# Designing a minibinder against a methyltransferase domain

A surface that mixes hydrocarbon with charge poses a chemical problem: a binder has to cover the nonpolar side chains without stripping water from polar groups and leaving them unpartnered. The site considered here offered leucines, isoleucines and tyrosines alongside arginines and lysines. It belonged to a methyltransferase small domain-containing protein from an Erysipelotrichaceae bacterium.

Target sequence: MAKTAIELKISGQILDMGCGYGLVGLLVKKCDPSVLIDGIDVNIKAVECANASAQRLELEANYTVKDAREDLGKQYDCILLNPPIRTGKETIFELYRNAYKHLNPQGSLIIVIRRQQGAASSFKELQTIFPLVSRIKLHKGYEIIQSNKD

Starting minibinder, 66 residues: MEELFKILRKAIKNPPKDSDDIFDYLKKNFGLDEENESLLMSFMFVRLISPKHKEALLEVVDEMEK

Co-folded model of the target and the binder:
Amino acid sequence: MAKTAIELKISGQILDMGCGYGLVGLLVKKCDPSVLIDGIDVNIKAVECANASAQRLELEANYTVKDAREDLGKQYDCILLNPPIRTGKETIFELYRNAYKHLNPQGSLIIVIRRQQGAASSFKELQTIFPLVSRIKLHKGYEIIQSNKD
Amino acid sequence: MEELFKILRKAIKNPPKDSDDIFDYLKKNFGLDEENESLLMSFMFVRLISPKHKEALLEVVDEMEK
Repeated sequence: MAKTAIELKISGQILDMGCGYGLVGLLVKKCDPSVLIDGIDVNIKAVECANASAQRLELEANYTVKDAREDLGKQYDCILLNPPIRTGKETIFELYRNAYKHLNPQGSLIIVIRRQQGAASSFKELQTIFPLVSRIKLHKGYEIIQSNKD
Repeated sequence: MEELFKILRKAIKNPPKDSDDIFDYLKKNFGLDEENESLLMSFMFVRLISPKHKEALLEVVDEMEK
């Protein structure tokens, strides 16, 4: 449960990319009220639920319906991504590149991915985009990959 | 969805020895459409980035269920 050799950089202006029902962003905000949370997803119902949950939890977080491949209109210190596995590798890799474009200097993209769902290929693709890519191999089958922009 | 949240709460309180076990269990018992699969992966994500905040996670899950 303790961190290994990788220190996750989850601070500042944060985007929950593909936020779904908002679990990731809301937990981060609940644990560290000093962060600023935006979340985006194409699923209108999920975004509505995320905003309702934020309101009920009295947490300031901004969830909007948006395709993560588009211009995000902002720069972030950290982007958290649960890749939409069913959309295929080409789309997922497109999201990695769009995340890179929208990170501030020293910013990080952090993804969660199953080994069975292409963790190795994502790691390789991220290494072509970011100068520093680190991975935590978790207990049997899940990985976090942190990609740092200079 | 109510049963999925009950299982998630149970997993937060008593983490399974293997993350794949909970994923496979939920897949077998509830079928994984796109929404359930995304939620499960988000759950795995938060367990990895905030492993020491079980009470905060339960609170967030409770409000999401509503």

All structures and binding effects came from computation, not experiment. Each variant was compared with its parent, the best design up to that point. Replacements always refer to the binder.

## Helices 2 and 4 and the binder's loops

Lys17Glu, Phe30Tyr and Leu57Ala together left predicted affinity about unchanged, so the starting design remained the parent. Loop positions 17 and 30 had no steady target contact before or after. In helix 4, alanine still reached the target's Leu27, which may explain why the shortening was tolerated.

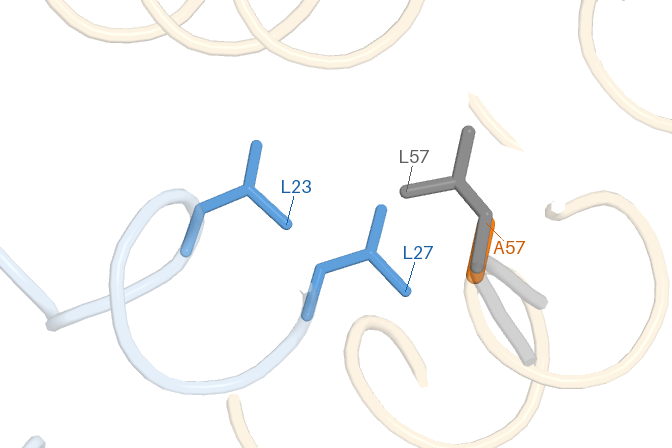
Leu57Ala beside target Leu23 and Leu27, with the old side chain gray, the new one orange and target residues blue. Here and below, any dashes link polar atoms that lie close in one sampled model; the text goes by what most predictions agree on, which may be fewer bonds.

With Phe23Arg, Ser50Glu, Pro51Ile and Glu59Ser, predicted affinity fell, and no reliable pose emerged. In the parent, Phe23 of helix 2 lay against target Arg114 and Tyr142, and Glu59 formed a salt bridge with target Lys30; positions 50 and 51 made little or no contact. Placing arginine beside arginine and removing an ion pair were both plausible costs.

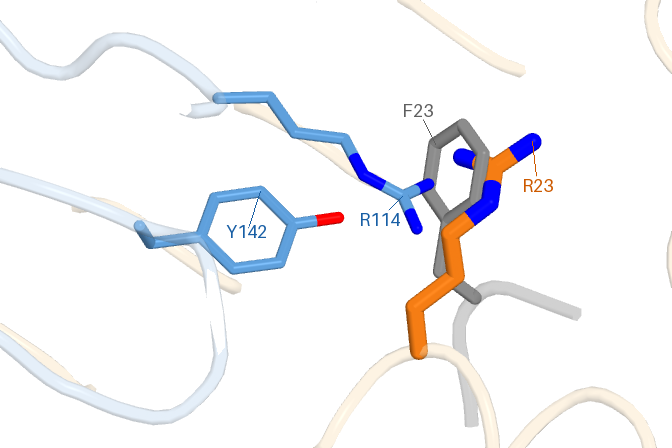
Phe23Arg with target Arg114 and Tyr142.

## Helix 3 and its surroundings

Ser19Asp, Ser42Asn, Met44Leu and Lys54Asn were predicted to strengthen binding, and all were carried into the new parent. In helix 3, Asn42 kept serine's hydrogen bond to target Asn82 and also packed against target Val24, while Leu44 took over methionine's contact with target Tyr142. Position 19 stayed marginal, and position 54 had no steady contact. The longer amide at 42 may have filled the space better, but no variant isolated it.

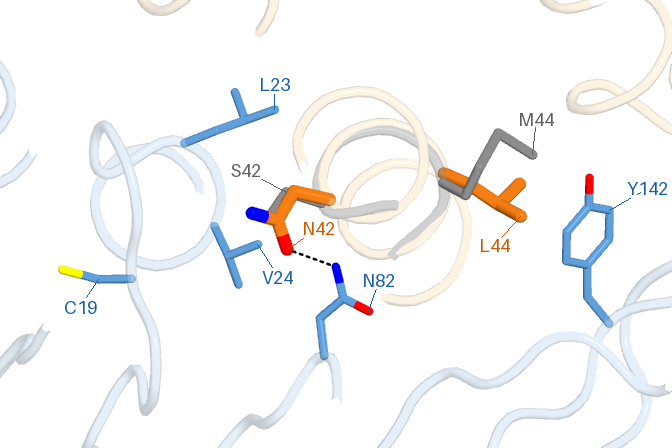
Ser42Asn and Met44Leu with target Cys19, Leu23, Val24, Asn82 and Tyr142.

Leu48Met, Ile49Tyr and Leu57Val were expected to reduce affinity sharply and gave no dependable complex. The parent's Leu48 had touched target Leu138 and Ile144, Ile49 had met target Leu8 and Ile10, and Leu57 had rested on target Leu27. Tyrosine may have been too bulky for the aliphatic patch at 49, although the other replacements could have contributed.

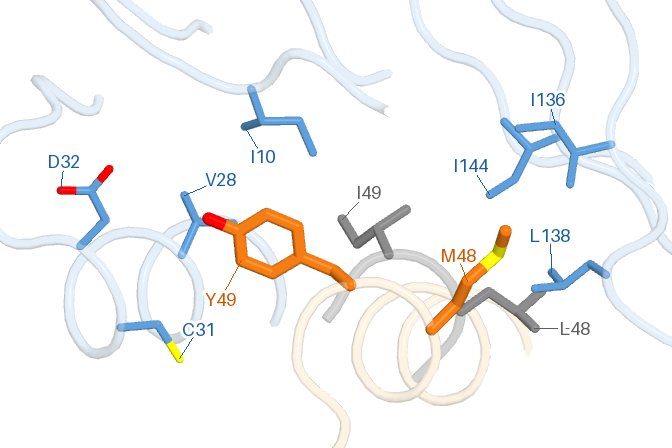
Ile49Tyr and Leu48Met near target Ile10, Leu138 and Ile144.

## The end of helix 4 and the face of helix 2

Met64Tyr alone made predicted affinity fall steeply, leaving the binder's placement uncertain. Methionine, near the end of helix 4, had lain against target Tyr21 and Leu23. Its flexible, unbranched chain probably fitted a space that a rigid phenol ring could not.

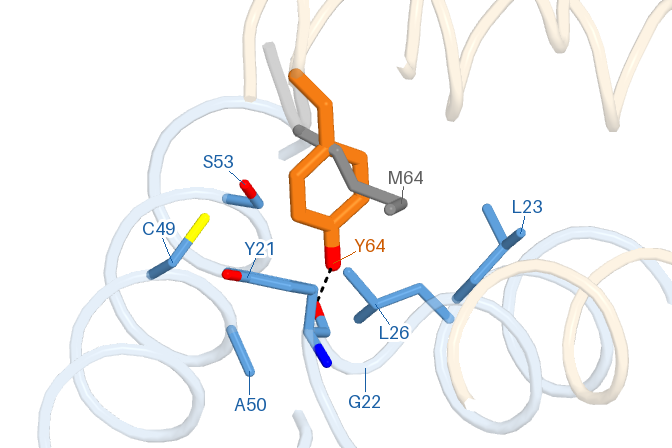
Met64Tyr near target Tyr21, Leu23, Leu26 and Ser53.

Phe23Tyr made little difference to predicted affinity and was not kept. The ring still lay against target Arg114, and the added hydroxyl allowed a hydrogen bond to target Gln117. Such a bond can merely replace one made with water, which would explain the lack of gain.

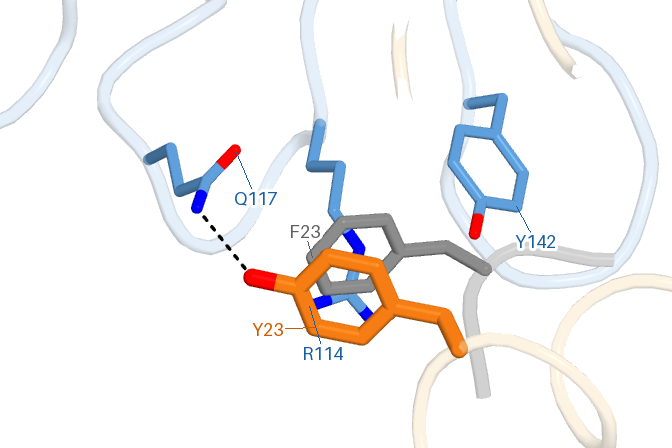
Phe23Tyr with target Arg114, Gln117 and Tyr142, the old binder laid onto the new pose.

## Both ends of helix 3 and the target's loops

Leu48Ala was expected to enhance affinity and produced the next parent. Alanine gave up the contact with target Leu138 but kept that with Ile144. Elsewhere, binder Asp20 gained packing and a hydrogen bond with the backbone of target Gly141, and binder Ser38 gained a hydrogen bond to target Asn82. The smaller side chain may have let the binder settle more closely.

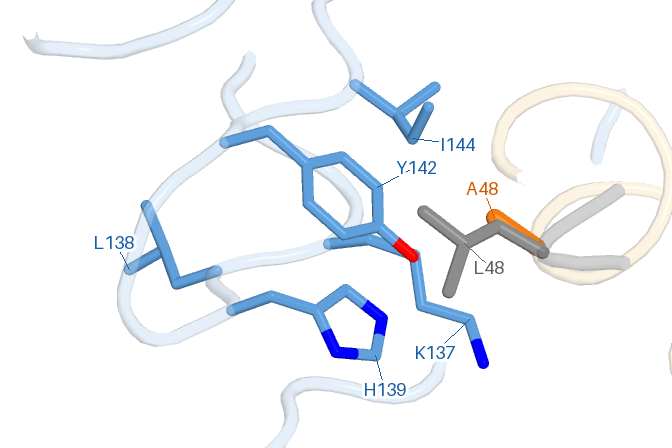
Leu48Ala near target Leu138, Tyr142 and Ile144.

Predicted affinity rose with Phe23Leu, Glu34Asp and Glu37Met, which all passed into the parent. Leu23 met target Gly141, whereas phenylalanine had met Arg114. Met37 gave up glutamate's salt bridge to target Arg86 and hydrogen bond to Gln117, and packed against Ile85 and Arg114 instead. Asp34 now paired with Arg86 and also touched Ile85. The combination apparently kept the arginine's charge satisfied while covering more nonpolar surface.

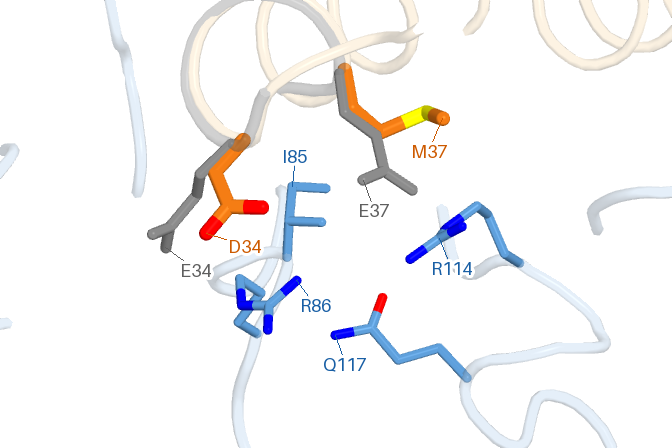
Glu37Met and Glu34Asp with target Ile85, Arg86, Arg114 and Gln117.

## The target's leucine-rich helix and neighboring strands

Asp19Asn, Phe43Lys, Ser50Asp and Val60Ala were predicted to weaken binding greatly, with no convincing pose. In the parent, Phe43 covered target Leu23, and Val60 sat among target Leu23, Leu26, Leu27 and Leu57; positions 19 and 50 only grazed the target. Adding charge to this leucine cluster while withdrawing hydrocarbon was a likely cause.

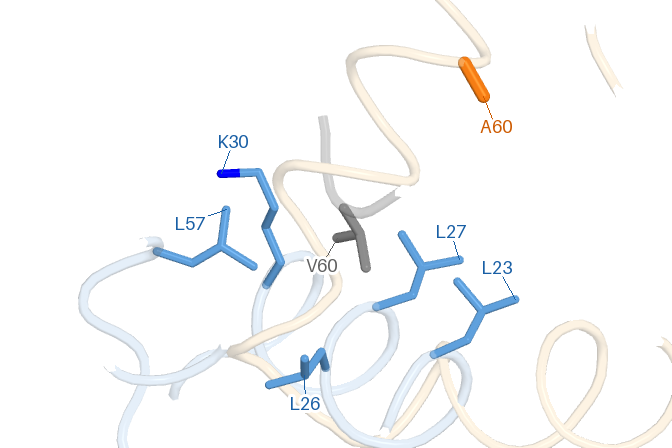
Val60Ala among target Leu23, Leu26, Leu27 and Leu57, the variant laid onto the parent's pose.

A large fall in predicted affinity followed Lys27Glu, Phe45Met and His53Lys. Glu27 turned a like-charge approach to target Arg114 into a salt bridge, and Lys53 kept histidine's contact with target Cys31 while adding a hydrogen bond to its backbone. However, Met45 retained only target Val24, Ile111, Val112 and Ile144 from phenylalanine's pocket, losing Leu80, Leu81 and Ile110. Binder Glu35 also lost its hold on target Tyr21. The new polar bonds seemingly could not offset these losses.

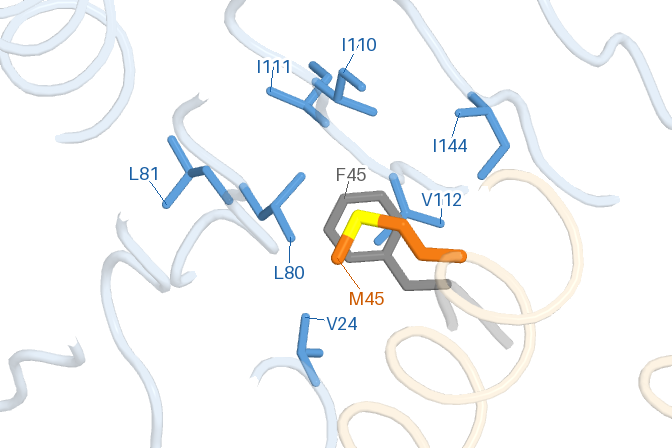
Phe45Met among target Val24, Leu80, Leu81, Ile110, Ile111, Val112 and Ile144.

Lys27Arg, Ser38Ala, Leu39Gln and Phe45Asn were expected to reduce affinity severely, and the complex could not be modelled with confidence. Arginine preserved the positive charge near target Arg114, alanine removed the hydroxyl available to target Asn82, and Leu39 had only brushed target Leu23. Asparagine was probably the poorest match, offering a small polar amide to a hydrocarbon pocket.

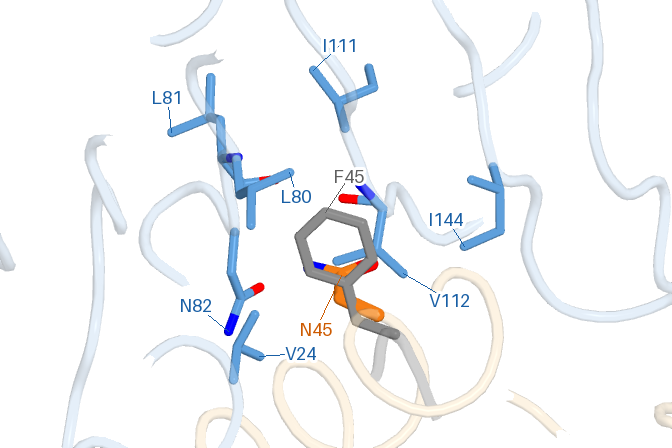
Phe45Asn near target Val24, Leu80, Val112 and Ile144, the variant laid onto the parent's pose.

## Contacts around the target's Arg56 and Tyr142

Under Leu23Tyr, Met41Thr and Glu63Asp, predicted affinity fell markedly, without a trustworthy pose. The parent's Met41 had spanned target Arg114 and Tyr142, and Glu63 had formed a salt bridge with target Arg56. Shorter side chains might have reached neither site. Tyrosine at 23 had been tolerated earlier, though in a different parent, where the position faced Arg114 rather than Gly141.

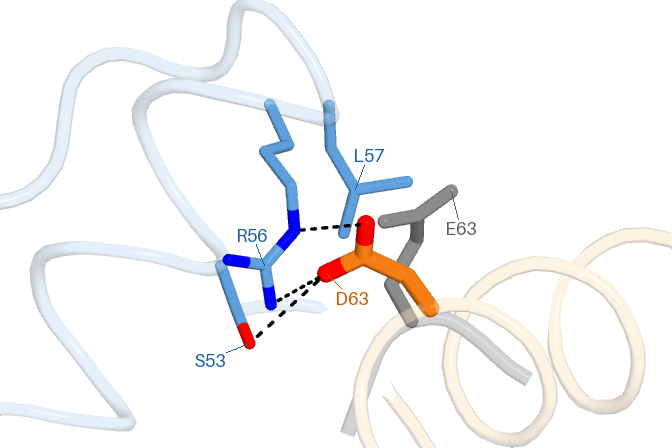
Glu63Asp with target Ser53, Arg56 and Leu57.

Met41Tyr, Leu44Ile, Val60Ala and Lys66Arg were predicted to weaken binding substantially, and the binding mode was unresolved. Met41 and Leu44 had shared target Tyr142, and a ring or a branch nearer the backbone could have disturbed that fit. Alanine again took bulk from the leucine cluster, whereas the terminal Lys66 had scarcely reached target Arg56.

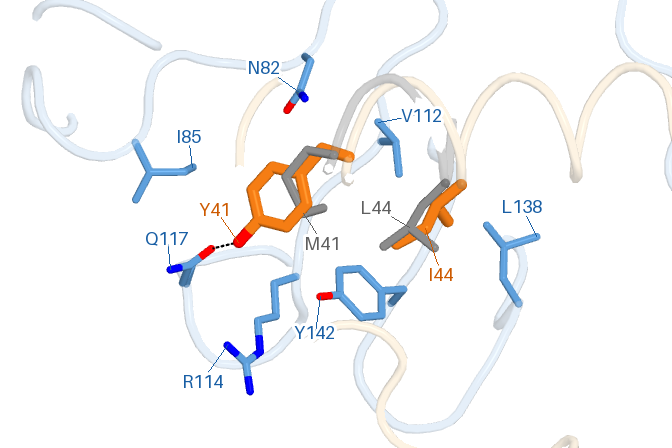
Met41Tyr and Leu44Ile near target Arg114, Leu138 and Tyr142.

## The nonpolar patches and their borders

Asp18Asn, Ile49Arg, Lys52Glu and Ala56Met brought a steep fall in predicted affinity and no credible pose. Asp18 had hydrogen-bonded to target His139, Ala56 had touched target Lys30, and Lys52 had lacked a steady partner. Ile49 had nestled against target Leu8, Ile10 and Leu80, where arginine's long, charged side chain was probably hard to accommodate.

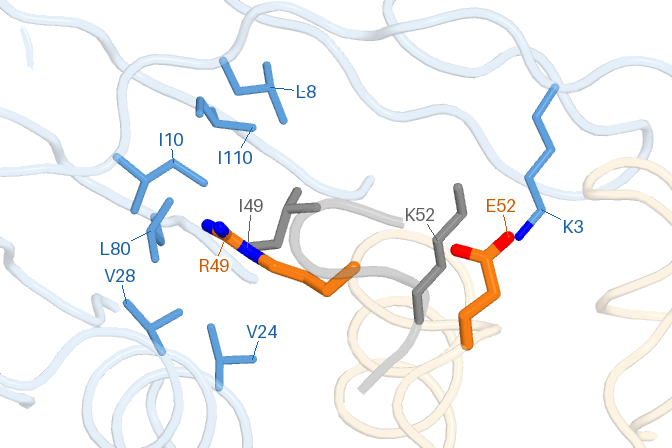
Ile49Arg and Lys52Glu with target Leu8, Ile10 and Leu80, the variant laid onto the parent's pose.

Leu23Lys, Phe43Tyr, Glu59Val and Met64Phe were expected to reduce affinity greatly. Lys23 lost leucine's contact with target Gly141, Tyr43 only skimmed target Leu23, and Val59 could not keep the salt bridge to target Lys30. Binder Asp18 and Asp20 also let go of target His139. Phe64 touched more of the target than methionine had, adding Gly22, Leu26 and Ser53, but wider contact did not necessarily mean a better fit.

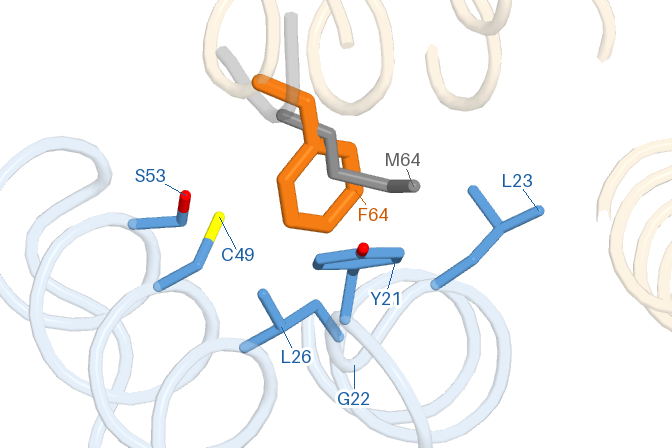
Met64Phe with target Tyr21, Gly22, Leu23, Leu26 and Ser53.

Phe43Arg by itself was predicted to weaken binding drastically, and no secure pose was found. It exchanged the ring covering target Leu23 for a charged, strongly hydrated group. This supported the inference that position 43 needed a nonpolar side chain, in keeping with the variants carrying lysine or tyrosine there.

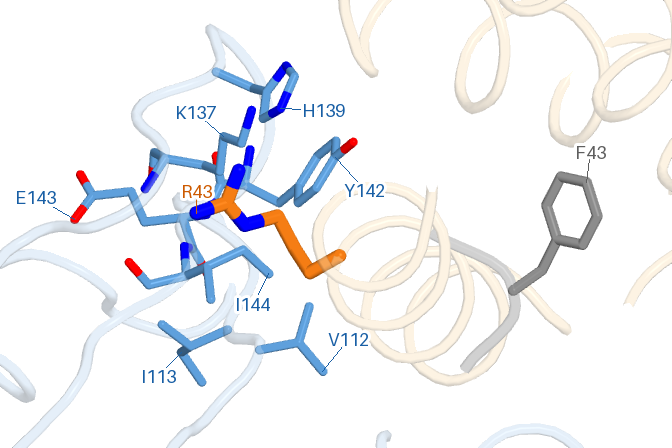
Phe43Arg with target Val112, Tyr142 and Ile144, the variant laid onto the parent's pose.

With Asp34Ala, Leu57Arg and Glu63Pro, predicted affinity fell heavily and the pose was again doubtful. The replacements removed the acids that paired with target Arg86 and Arg56, and put a charge where leucine had met target Leu23 and Leu27. Proline may also have distorted helix 4. These effects could not be separated.

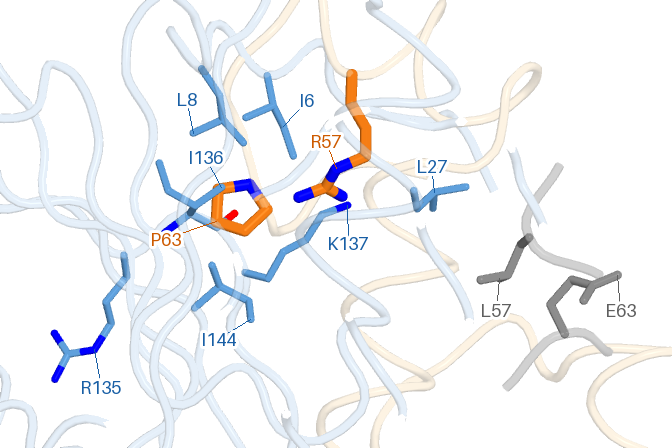
Glu63Pro and Leu57Arg with target Leu8, Leu27 and Ile144, the variant laid onto the parent's pose.

## What the target wanted from a binder

The best design carried Ser19Asp, Phe23Leu, Glu34Asp, Glu37Met, Ser42Asn, Met44Leu, Leu48Ala and Lys54Asn. Its predicted affinity was far above that of the start, and its interface was modelled with confidence.

Final sequence: MEELFKILRKAIKNPPKDDDDILDYLKKNFGLDDENMSLLMNFLFVRAISPKHNEALLEVVDEMEK

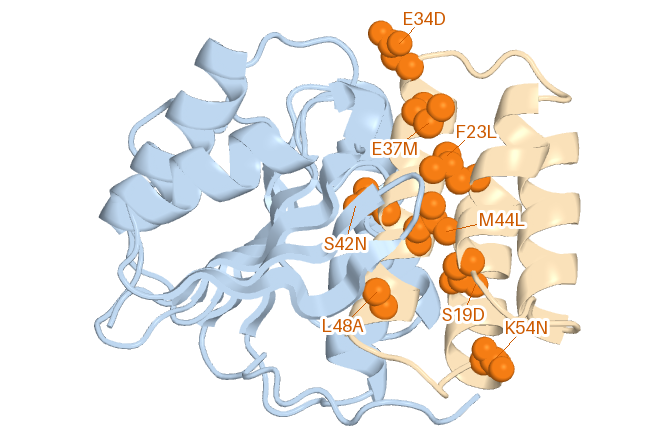
The final complex, with the target pale blue, the binder pale orange and side chains that differ from the start as orange spheres.

The predictions favored a nonpolar core on binder helices 3 and 4: Phe45 in the pocket on the target's strands, Ile49 on its aliphatic patch, Met41 and Leu44 against its Tyr142, and Phe43, Val46, Leu57, Val60 and Met64 around its Leu23. Single replacements gave the firmest evidence, favoring alanine over leucine at 48, phenylalanine over arginine at 43 and methionine over tyrosine at 64.

Around that core, the favored design placed Ser38 and Asn42 at target Asn82, Met37 against target Ile85, and acids at 34, 59 and 63 opposite target Arg86, Lys30 and Arg56, although these preferences rested on combined replacements. The predictions argued against charge on the nonpolar patches, smaller side chains at 45 and 60, aromatic rings at 41, 49 and 64, and giving up close packing for an extra polar bond.